# Editing a minibinder against an XRE-family transcriptional regulator

The target is a Bacillota transcriptional regulator containing an XRE-family helix-turn-helix domain.

Target sequence, possibly one domain of the protein: MTFSEKLKLIRKANNLTQADFANYIGISRGNLANIELGNVQPTQVFINCVSLMFNIDKNWLLDDNNNDLSALNGSTNMLSLIMEKYEQLDDKYKKFVETQINQLLEMQGDHREE

Starting binder sequence: MTEKAREYRAEIRALDARVARYHRRGDELLAAEAAGDPKAKAKYMRVLFKYMATGRKINRVEDLLEEEEAQ

Folding the sequences together gives this model.
Amino acid sequence: MTFSEKLKLIRKANNLTQADFANYIGISRGNLANIELGNVQPTQVFINCVSLMFNIDKNWLLDDNNNDLSALNGSTNMLSLIMEKYEQLDDKYKKFVETQINQLLEMQGDHREE
Amino acid sequence: MTEKAREYRAEIRALDARVARYHRRGDELLAAEAAGDPKAKAKYMRVLFKYMATGRKINRVEDLLEEEEAQ
């Protein structure tokens, strides 16, 4: 299976329309349609977004000879739900959430530069 | 074309340009990670989140444009 065929399987396994899937992975609806048709090569950023957002092994995604569908068993990802809620927030609340995330990362020992 | 529709189209073009910049920044950070920069992975994750948020905003502005043009 090609990347485009695997992408359709991921979308259908999660019961998403193209419009909903485009919103979850952060791509325009037109670009998603072209990638699913095989008309456009996906960028590395897009591939990594799909892998992250649906908890899919990137090596499975990119290997046309690996058609093991057990890769889809954990395809739902809480990051897409968190992003959906974050995007619904007013700008002042988005900034509050960003501040809290940065604060927690500093407590863990991570350093953030913006 | 109404003034609002022109403004939405301009916003979509600006957001598309931002997406293109995130593609380039992402490629730079992947190269930096391969070269051993210990901070590159965390910076790349931030680029991924900004990329996704920008794509979602394009879709929202496209919905507003469709609504405006349907009036």
């Amino acid at each position: 299976m090609t990347f485009s065929e695997k992408l359709k399987l991921i979308r259908k396994a999660n019961n998403l329309t193209q419009a909903d899937f485009a919103n979850y992975i952060g791509i325009s609806r037109g670009n998603l349609a072209n990638i699913e048709l095989g008309n456009v090569q996906p960028t590395q950023v897009f591939i990594n977004c799909v892998s992250l957002m649906f908890n899919i092994d990137k090596n499975w995604l990119l290997d046309d000879n690996n058609n093991d569908l057990s890769a889809l068993n954990g395809s739902t990802n809480m990051l897409s739900l968190i992003m959906e809620k974050y995007e619904q927030l007013d700008d002042k609340y988005k900034k509050f959430v960003e501040t809290q995330i940065n604060q927690l990362l500093e407590m863990q020992g991570d350093h953030r530069e913006e | 074309m109404t003034e609002k529709a022109r403004e939405y189209r301009a916003e979509i073009r600006a957001l598309d340009a931002r997406v293109a910049r995130y593609h380039r920044r992402g490629d730079e950070l992947l190269a930096a990670e391969a070269a051993g920069d210990p901070k590159a992975k965390a910076k790349y994750m931030r680029v991924l989140f900004k990329y996704m948020a920008t794509g979602r905003k394009i879709n929202r502005v496209e919905d507003l444009l469709e609504e405006e043009e349907a009036q």

Nothing here has been assayed: all structures and effects on binding are a model's predictions.

## Step 1: Methionine in place of Tyr51

The starting design is the first reference, the design an edit must beat to be kept. Its Tyr51, on helix 2, rests against target Val45 and Cys49. With methionine there, predicted binding is far weaker. The model cannot place this variant reliably, which suggests that a flexible chain is a poor substitute for the broad aromatic ring.

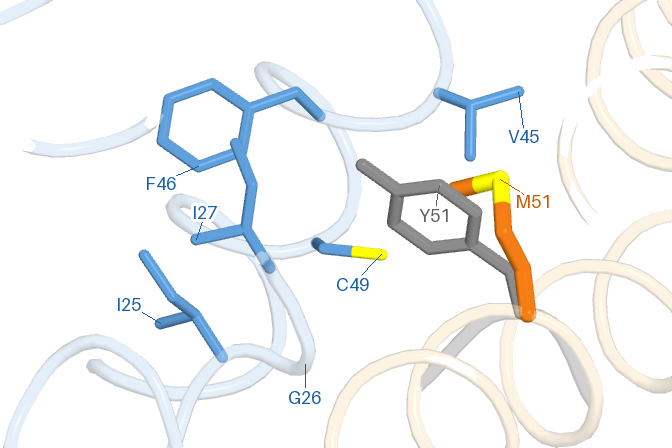
Methionine (orange) in place of Tyr51 (gray), overlaid on the reference pose, with target residues including Val45, Phe46 and Cys49 in blue. The close-ups each come from a single predicted structure, whose polar contacts are dashed; the description keeps to bonds found in a majority of the models.

## Step 2: Threonine in place of Asn59

Binder Asn59, on helix 2, hydrogen-bonds to target Asn23 and to the backbone of target Ile27 and Arg29. Threonine is predicted to impair binding severely. No dependable complex emerges; threonine probably lacks the reach and the paired donor and acceptor of the amide.

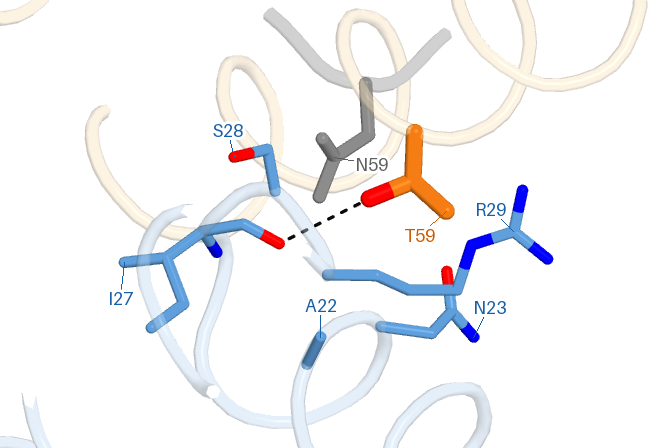
Threonine in place of Asn59, with target Asn23, Ile27 and Arg29.

## Step 3: Glutamine in place of Gly55

Gly55, on binder helix 2, only grazes target Gly26 and Ile27. With glutamine, computed binding goes down sharply. The new contacts are uncertain, but glycine may let the helix approach this target loop more closely than a side chain would allow.

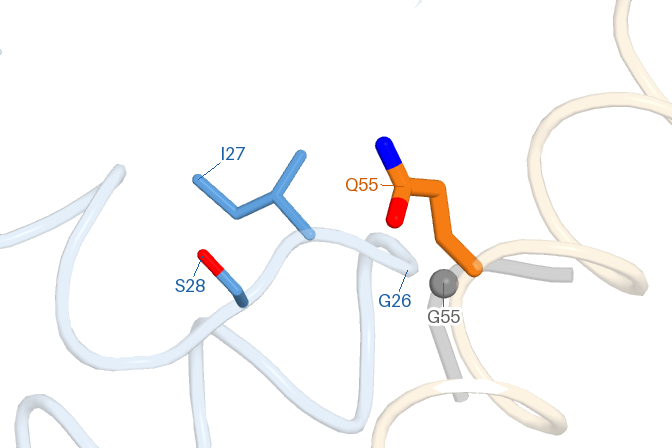
Glutamine in place of Gly55, with target Gly26, Ile27 and Ser28.

## Step 4: Lysine in place of Arg56, tyrosine in place of Asp63

On binder helix 2, Arg56 hydrogen-bonds to the backbone of target Asn23 and Tyr24, while Asp63 forms a salt bridge with target Arg29. Predicted affinity is much lower for the double edit, and its pose is unresolved. Lysine offers fewer hydrogen-bond donors and tyrosine removes a negative charge, so either could be responsible.

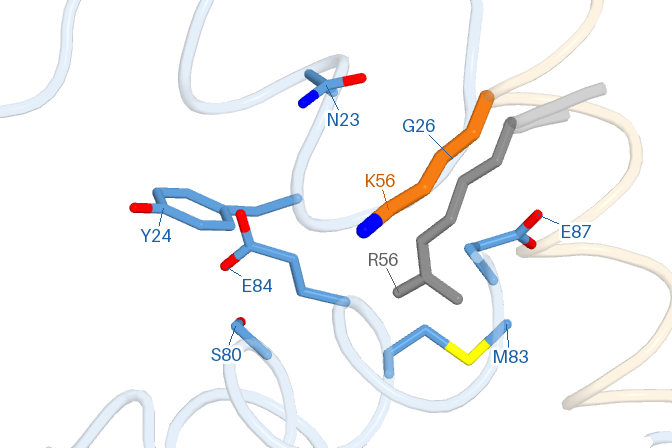
Lysine in place of Arg56, with target Asn23, Tyr24 and Glu87.

## Step 5: Tyrosine in place of Asn59

Besides making hydrogen bonds, binder Asn59 lies against target Arg29. The tyrosine variant is far less likely to bind, by the model, and has no trustworthy pose. Since both a small and a large replacement fare badly, the amide's particular geometry seems to matter.

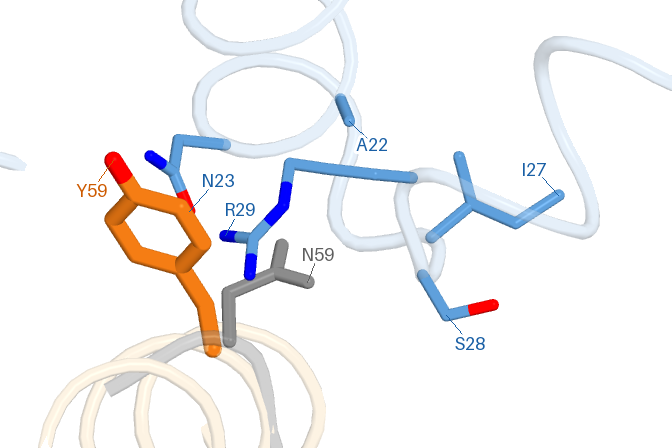
Tyrosine in place of Asn59, overlaid on the reference pose, with target Asn23, Ile27 and Arg29.

## Step 6: Arginine in place of Lys4

Lys4, on binder helix 1, has no lasting contact with the target. Predicted binding is about the same with arginine, so the edit is not kept. Arginine finds no steady partner either, which likely explains the result. Binder Asn59 gains a backbone hydrogen bond to target Arg29, without evident benefit.

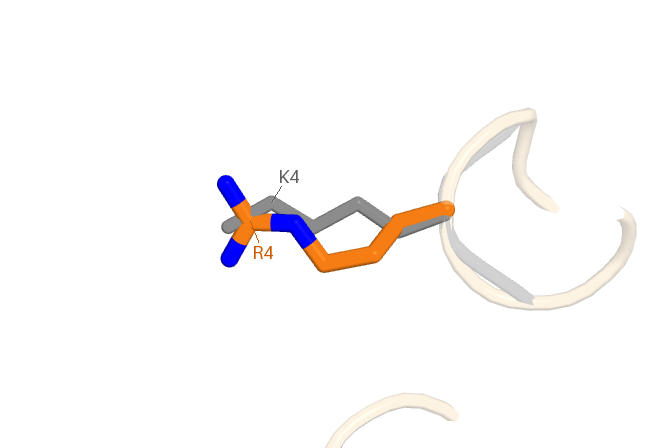
Arginine in place of Lys4, with the reference overlaid on the new pose and no target residue near enough to draw.

## Step 7: Arginine in place of Tyr51

This edit returns to the binder ring that covers target Val45 and Cys49. Computed binding goes down steeply, leaving no reliable pose. A charge is probably costly against this nonpolar patch, though the methionine result suggests that losing the ring is damaging in itself.

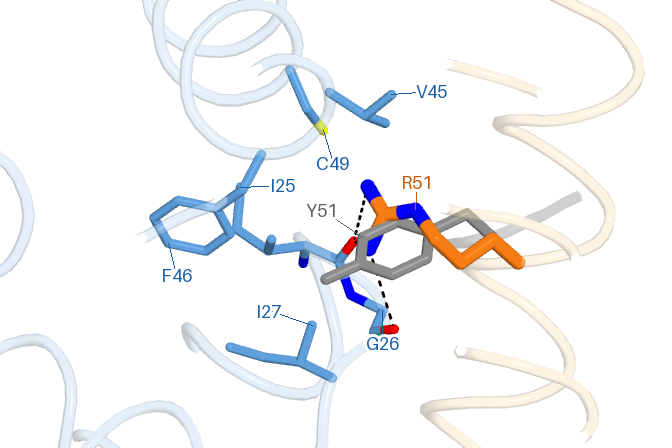
Arginine in place of Tyr51, with target Val45, Phe46 and Cys49.

## Step 8: Lysine in place of Gly26, aspartate in place of Glu62

Binder Gly26, on helix 1, brushes target Val45, and binder Glu62, on helix 2, forms a salt bridge with target Arg29. Together the edits make predicted binding much weaker. The model settles on no clear complex. Lysine may crowd the target surface, but this step alone cannot separate the two edits.

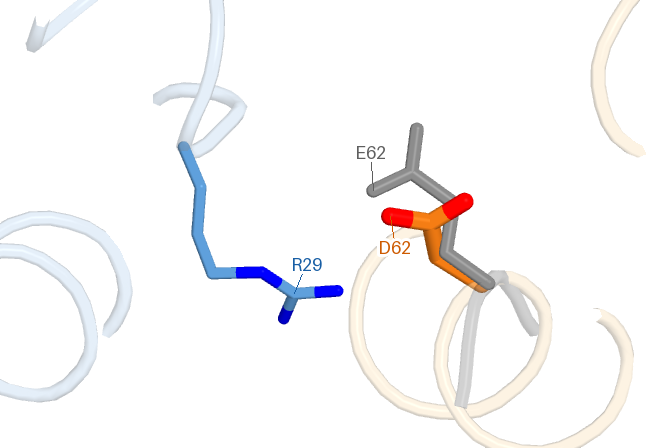
Aspartate in place of Glu62, overlaid on the reference pose, with target Arg29.

## Step 9: Methionine in place of Leu48, aspartate in place of Glu62

Leu48, on binder helix 2, touches target Val45, Asn48 and Cys49, while binder Glu62 pairs with target Arg29. Predicted affinity is higher with these edits, and both enter the reference.

Met48 keeps target Asn48 and Cys49 but trades Val45 for Leu52, which binder Met45 stops touching. Asp62 retains the salt bridge. Binder Arg56 now also meets target Gly26, and binder Asn59 meets target Ser28. The helix may be seated more snugly, though neither edit can be credited alone. Because Asp62 is tolerated here, lysine becomes the likelier cause of the loss in step 8.

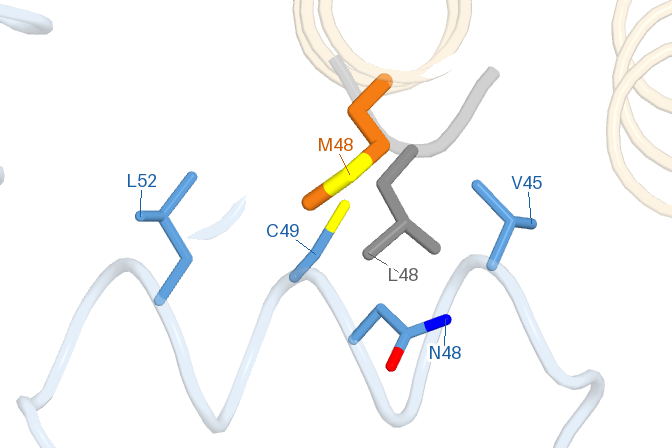
Methionine in place of Leu48, with target Val45, Asn48, Cys49 and Leu52.

## Step 10: Serine in place of Thr2

Thr2 sits in a loop at the binder's start, without a stable target contact. Serine leaves predicted affinity essentially unchanged and is not carried forward. It too makes no stable contact, as fits a position outside the interface.

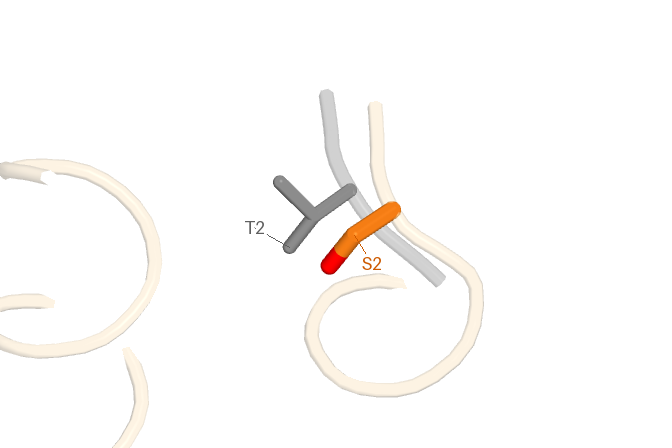
Serine in place of Thr2, with no target residue near enough to draw.

## Step 11: Methionine in place of Asp62

The reference's Asp62 forms a salt bridge with target Arg29. With methionine, computed binding stays roughly level, and aspartate is retained. Methionine lies against Arg29 without pairing charges. That packing may offset the lost bridge, or neighbouring binder Asp63 may supply enough negative charge.

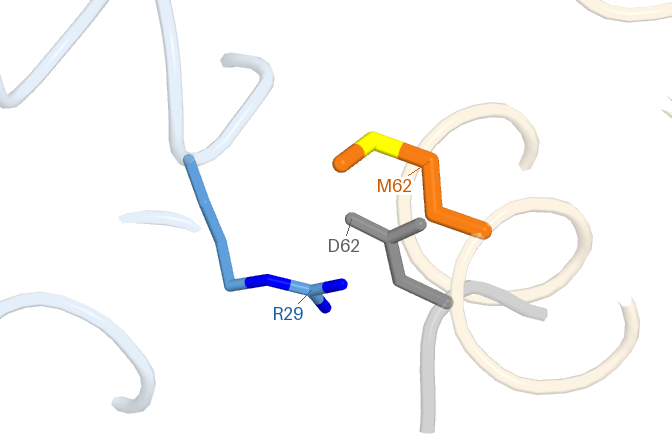
Methionine in place of Asp62, with target Arg29.

## Step 12: Histidine in place of Arg56

In the reference, binder Arg56 bonds to the backbone of target Asn23 and Tyr24, touches target Gly26 and forms a salt bridge with target Glu87. Histidine is predicted to impair binding greatly. Its contacts cannot be assigned, but a shorter, mostly neutral ring is unlikely to span those partners.

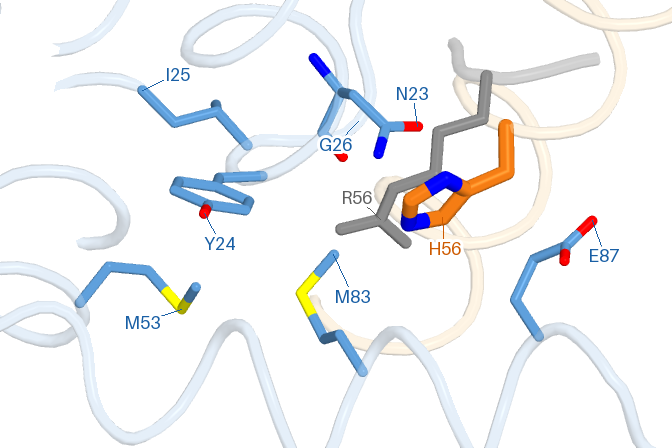
Histidine in place of Arg56, with target Asn23, Tyr24, Gly26 and Glu87.

## Step 13: Glutamine in place of Met52, phenylalanine in place of Arg56

Met52, on binder helix 2, nestles among target Ile25, Gly26, Cys49, Met53 and Met83, one turn from Arg56 and its bonds to the target backbone. By the model, this variant is much less likely to bind, and no firm pose results. Glutamine brings polarity to a greasy patch and phenylalanine has no side-chain hydrogen-bond donor; either or both could explain the loss.

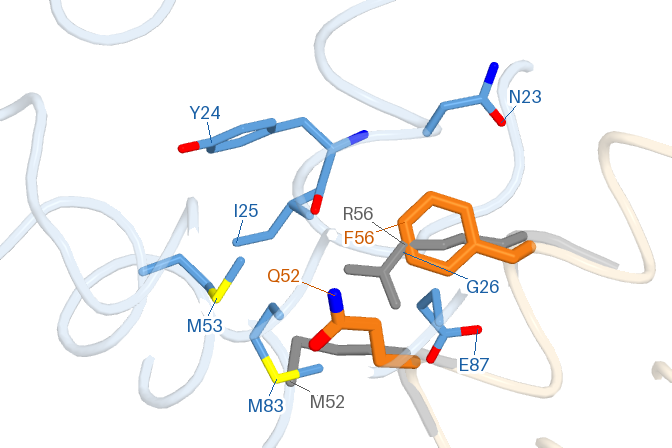
Phenylalanine in place of Arg56 and glutamine in place of Met52, overlaid on the reference pose, with target Asn23, Tyr24, Ile25 and Met53.

## Step 14: Threonine in place of Ala42, tyrosine in place of Met52

Ala42, on binder helix 2, has only glancing contact with target Asn102 and Leu105, whereas binder Met52 fills the patch around target Ile25 and Cys49. Predicted binding is far weaker for the pair, whose placement is uncertain. A rigid ring may not fit where methionine bends, although threonine could also contribute.

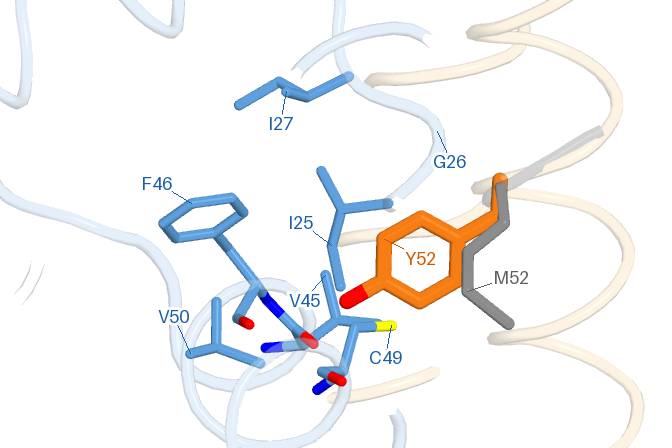
Tyrosine in place of Met52, overlaid on the reference pose, with target Ile25, Gly26 and Cys49.

## Step 15: Glutamate in place of Leu30, asparagine in place of Gly55

Leu30, on binder helix 1, leans on target Gln44, and binder Gly55 skims the target loop from Gly26 to Ser28. Predicted affinity is much lower after these edits, with no convincing complex. Crowding at position 55 would agree with step 3, but losing leucine's packing may matter too.

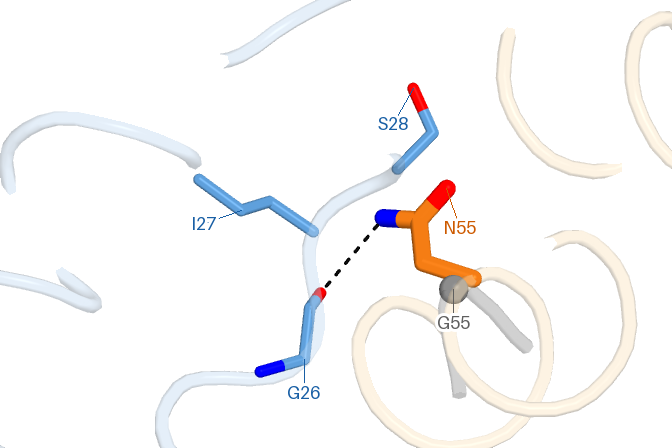
Asparagine in place of Gly55, with target Gly26, Ile27 and Ser28.

## Step 16: Tyrosine in place of His23

His23, on binder helix 1, sits against target Thr43 and Val45. With tyrosine, computed binding goes down by a wide margin. The model gives no secure pose; the larger ring may simply lack room.

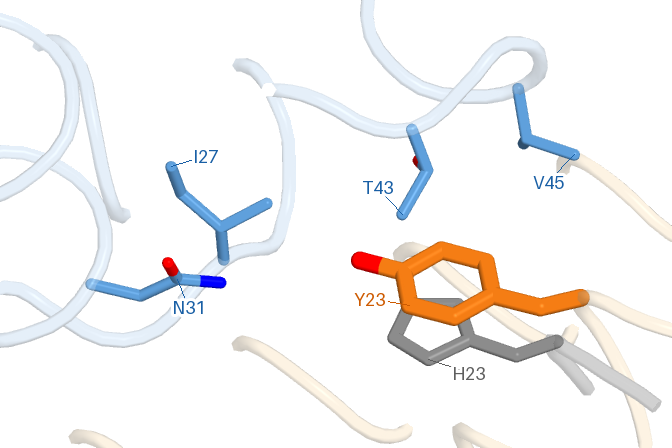
Tyrosine in place of His23, with target Ile27, Asn31, Thr43 and Val45.

## Step 17: Glycine in place of Lys50

Lys50, on binder helix 2, just reaches target Glu98. Glycine is predicted to improve binding and joins the reference. It makes no persistent target contact, and glycine usually destabilizes helices, so neither the contacts nor simple chemistry explains the gain.

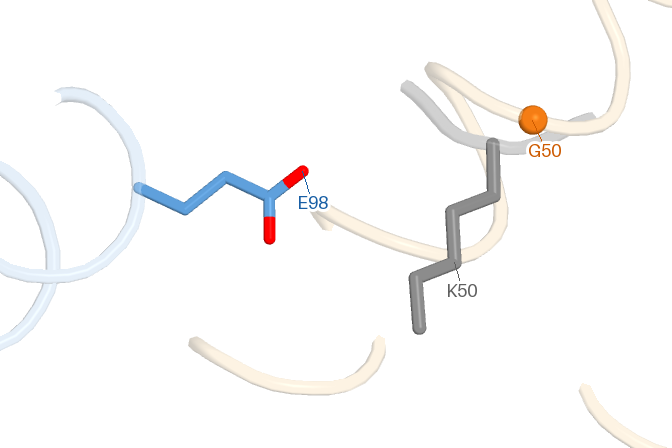
Glycine in place of Lys50, with target Glu98.

## Step 18: Aspartate in place of His23

In the current reference, binder His23 hydrogen-bonds to target Thr43 and touches both it and Val45. Predicted binding is stronger with aspartate, and the edit is kept. Asp23 preserves the hydrogen bond and packing with Thr43 but gives up Val45, which binder Tyr44 now contacts. A smaller polar residue may allow a closer fit, consistent with the result for bulky tyrosine.

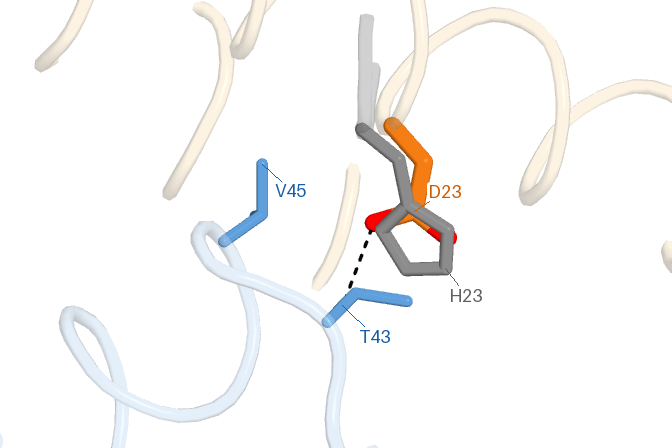
Aspartate in place of His23, with target Thr43 and Val45.

## The resulting design

The best design has aspartate in place of His23, methionine in place of Leu48, glycine in place of Lys50 and aspartate in place of Glu62. Its predicted binding is far stronger than the starting design's, and the model is confident of its interface.

Final binder sequence: MTEKAREYRAEIRALDARVARYDRRGDELLAAEAAGDPKAKAKYMRVMFGYMATGRKINRVDDLLEEEEAQ

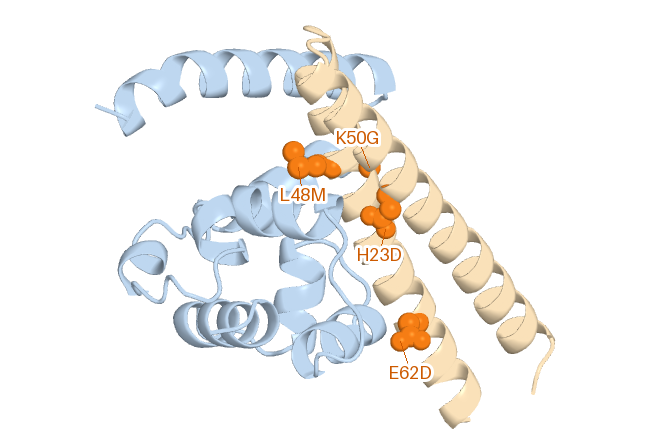
The final complex, with the target pale blue, the binder pale orange and side chains that differ from the start as orange spheres.

## What this target wants from a binder

The predictions favor an interface carried mainly by binder helix 2. At its nonpolar centre, binder Met48, Tyr51 and Met52 gather around target Cys49. Position 51 prefers its aromatic ring to a flexible or charged chain. Position 52 appears to suit a pliable hydrophobic residue, though it is tested only in paired edits.

Further along, the predictions favor glycine at 55, beside the target loop, and Arg56 and Asn59 for their hydrogen bonds to the target backbone. Binder Asp62, Asp63 and Glu66 form salt bridges with target Arg29, although methionine serves about as well at 62.

Across the nonpolar centre, a small hydrogen-bonding residue at binder position 23 suits target Thr43, while binder Leu30 meets target Gln44 and binder Tyr44 bonds to target Asn48. Glycine is also favored at binder position 50, for unclear reasons.

By these predictions, the binder edits to avoid are added bulk at 23, 55 and probably 26, and replacement of Tyr51, Arg56 or Asn59. Conservative edits at 2 and 4, away from the target, bring no clear predicted gain.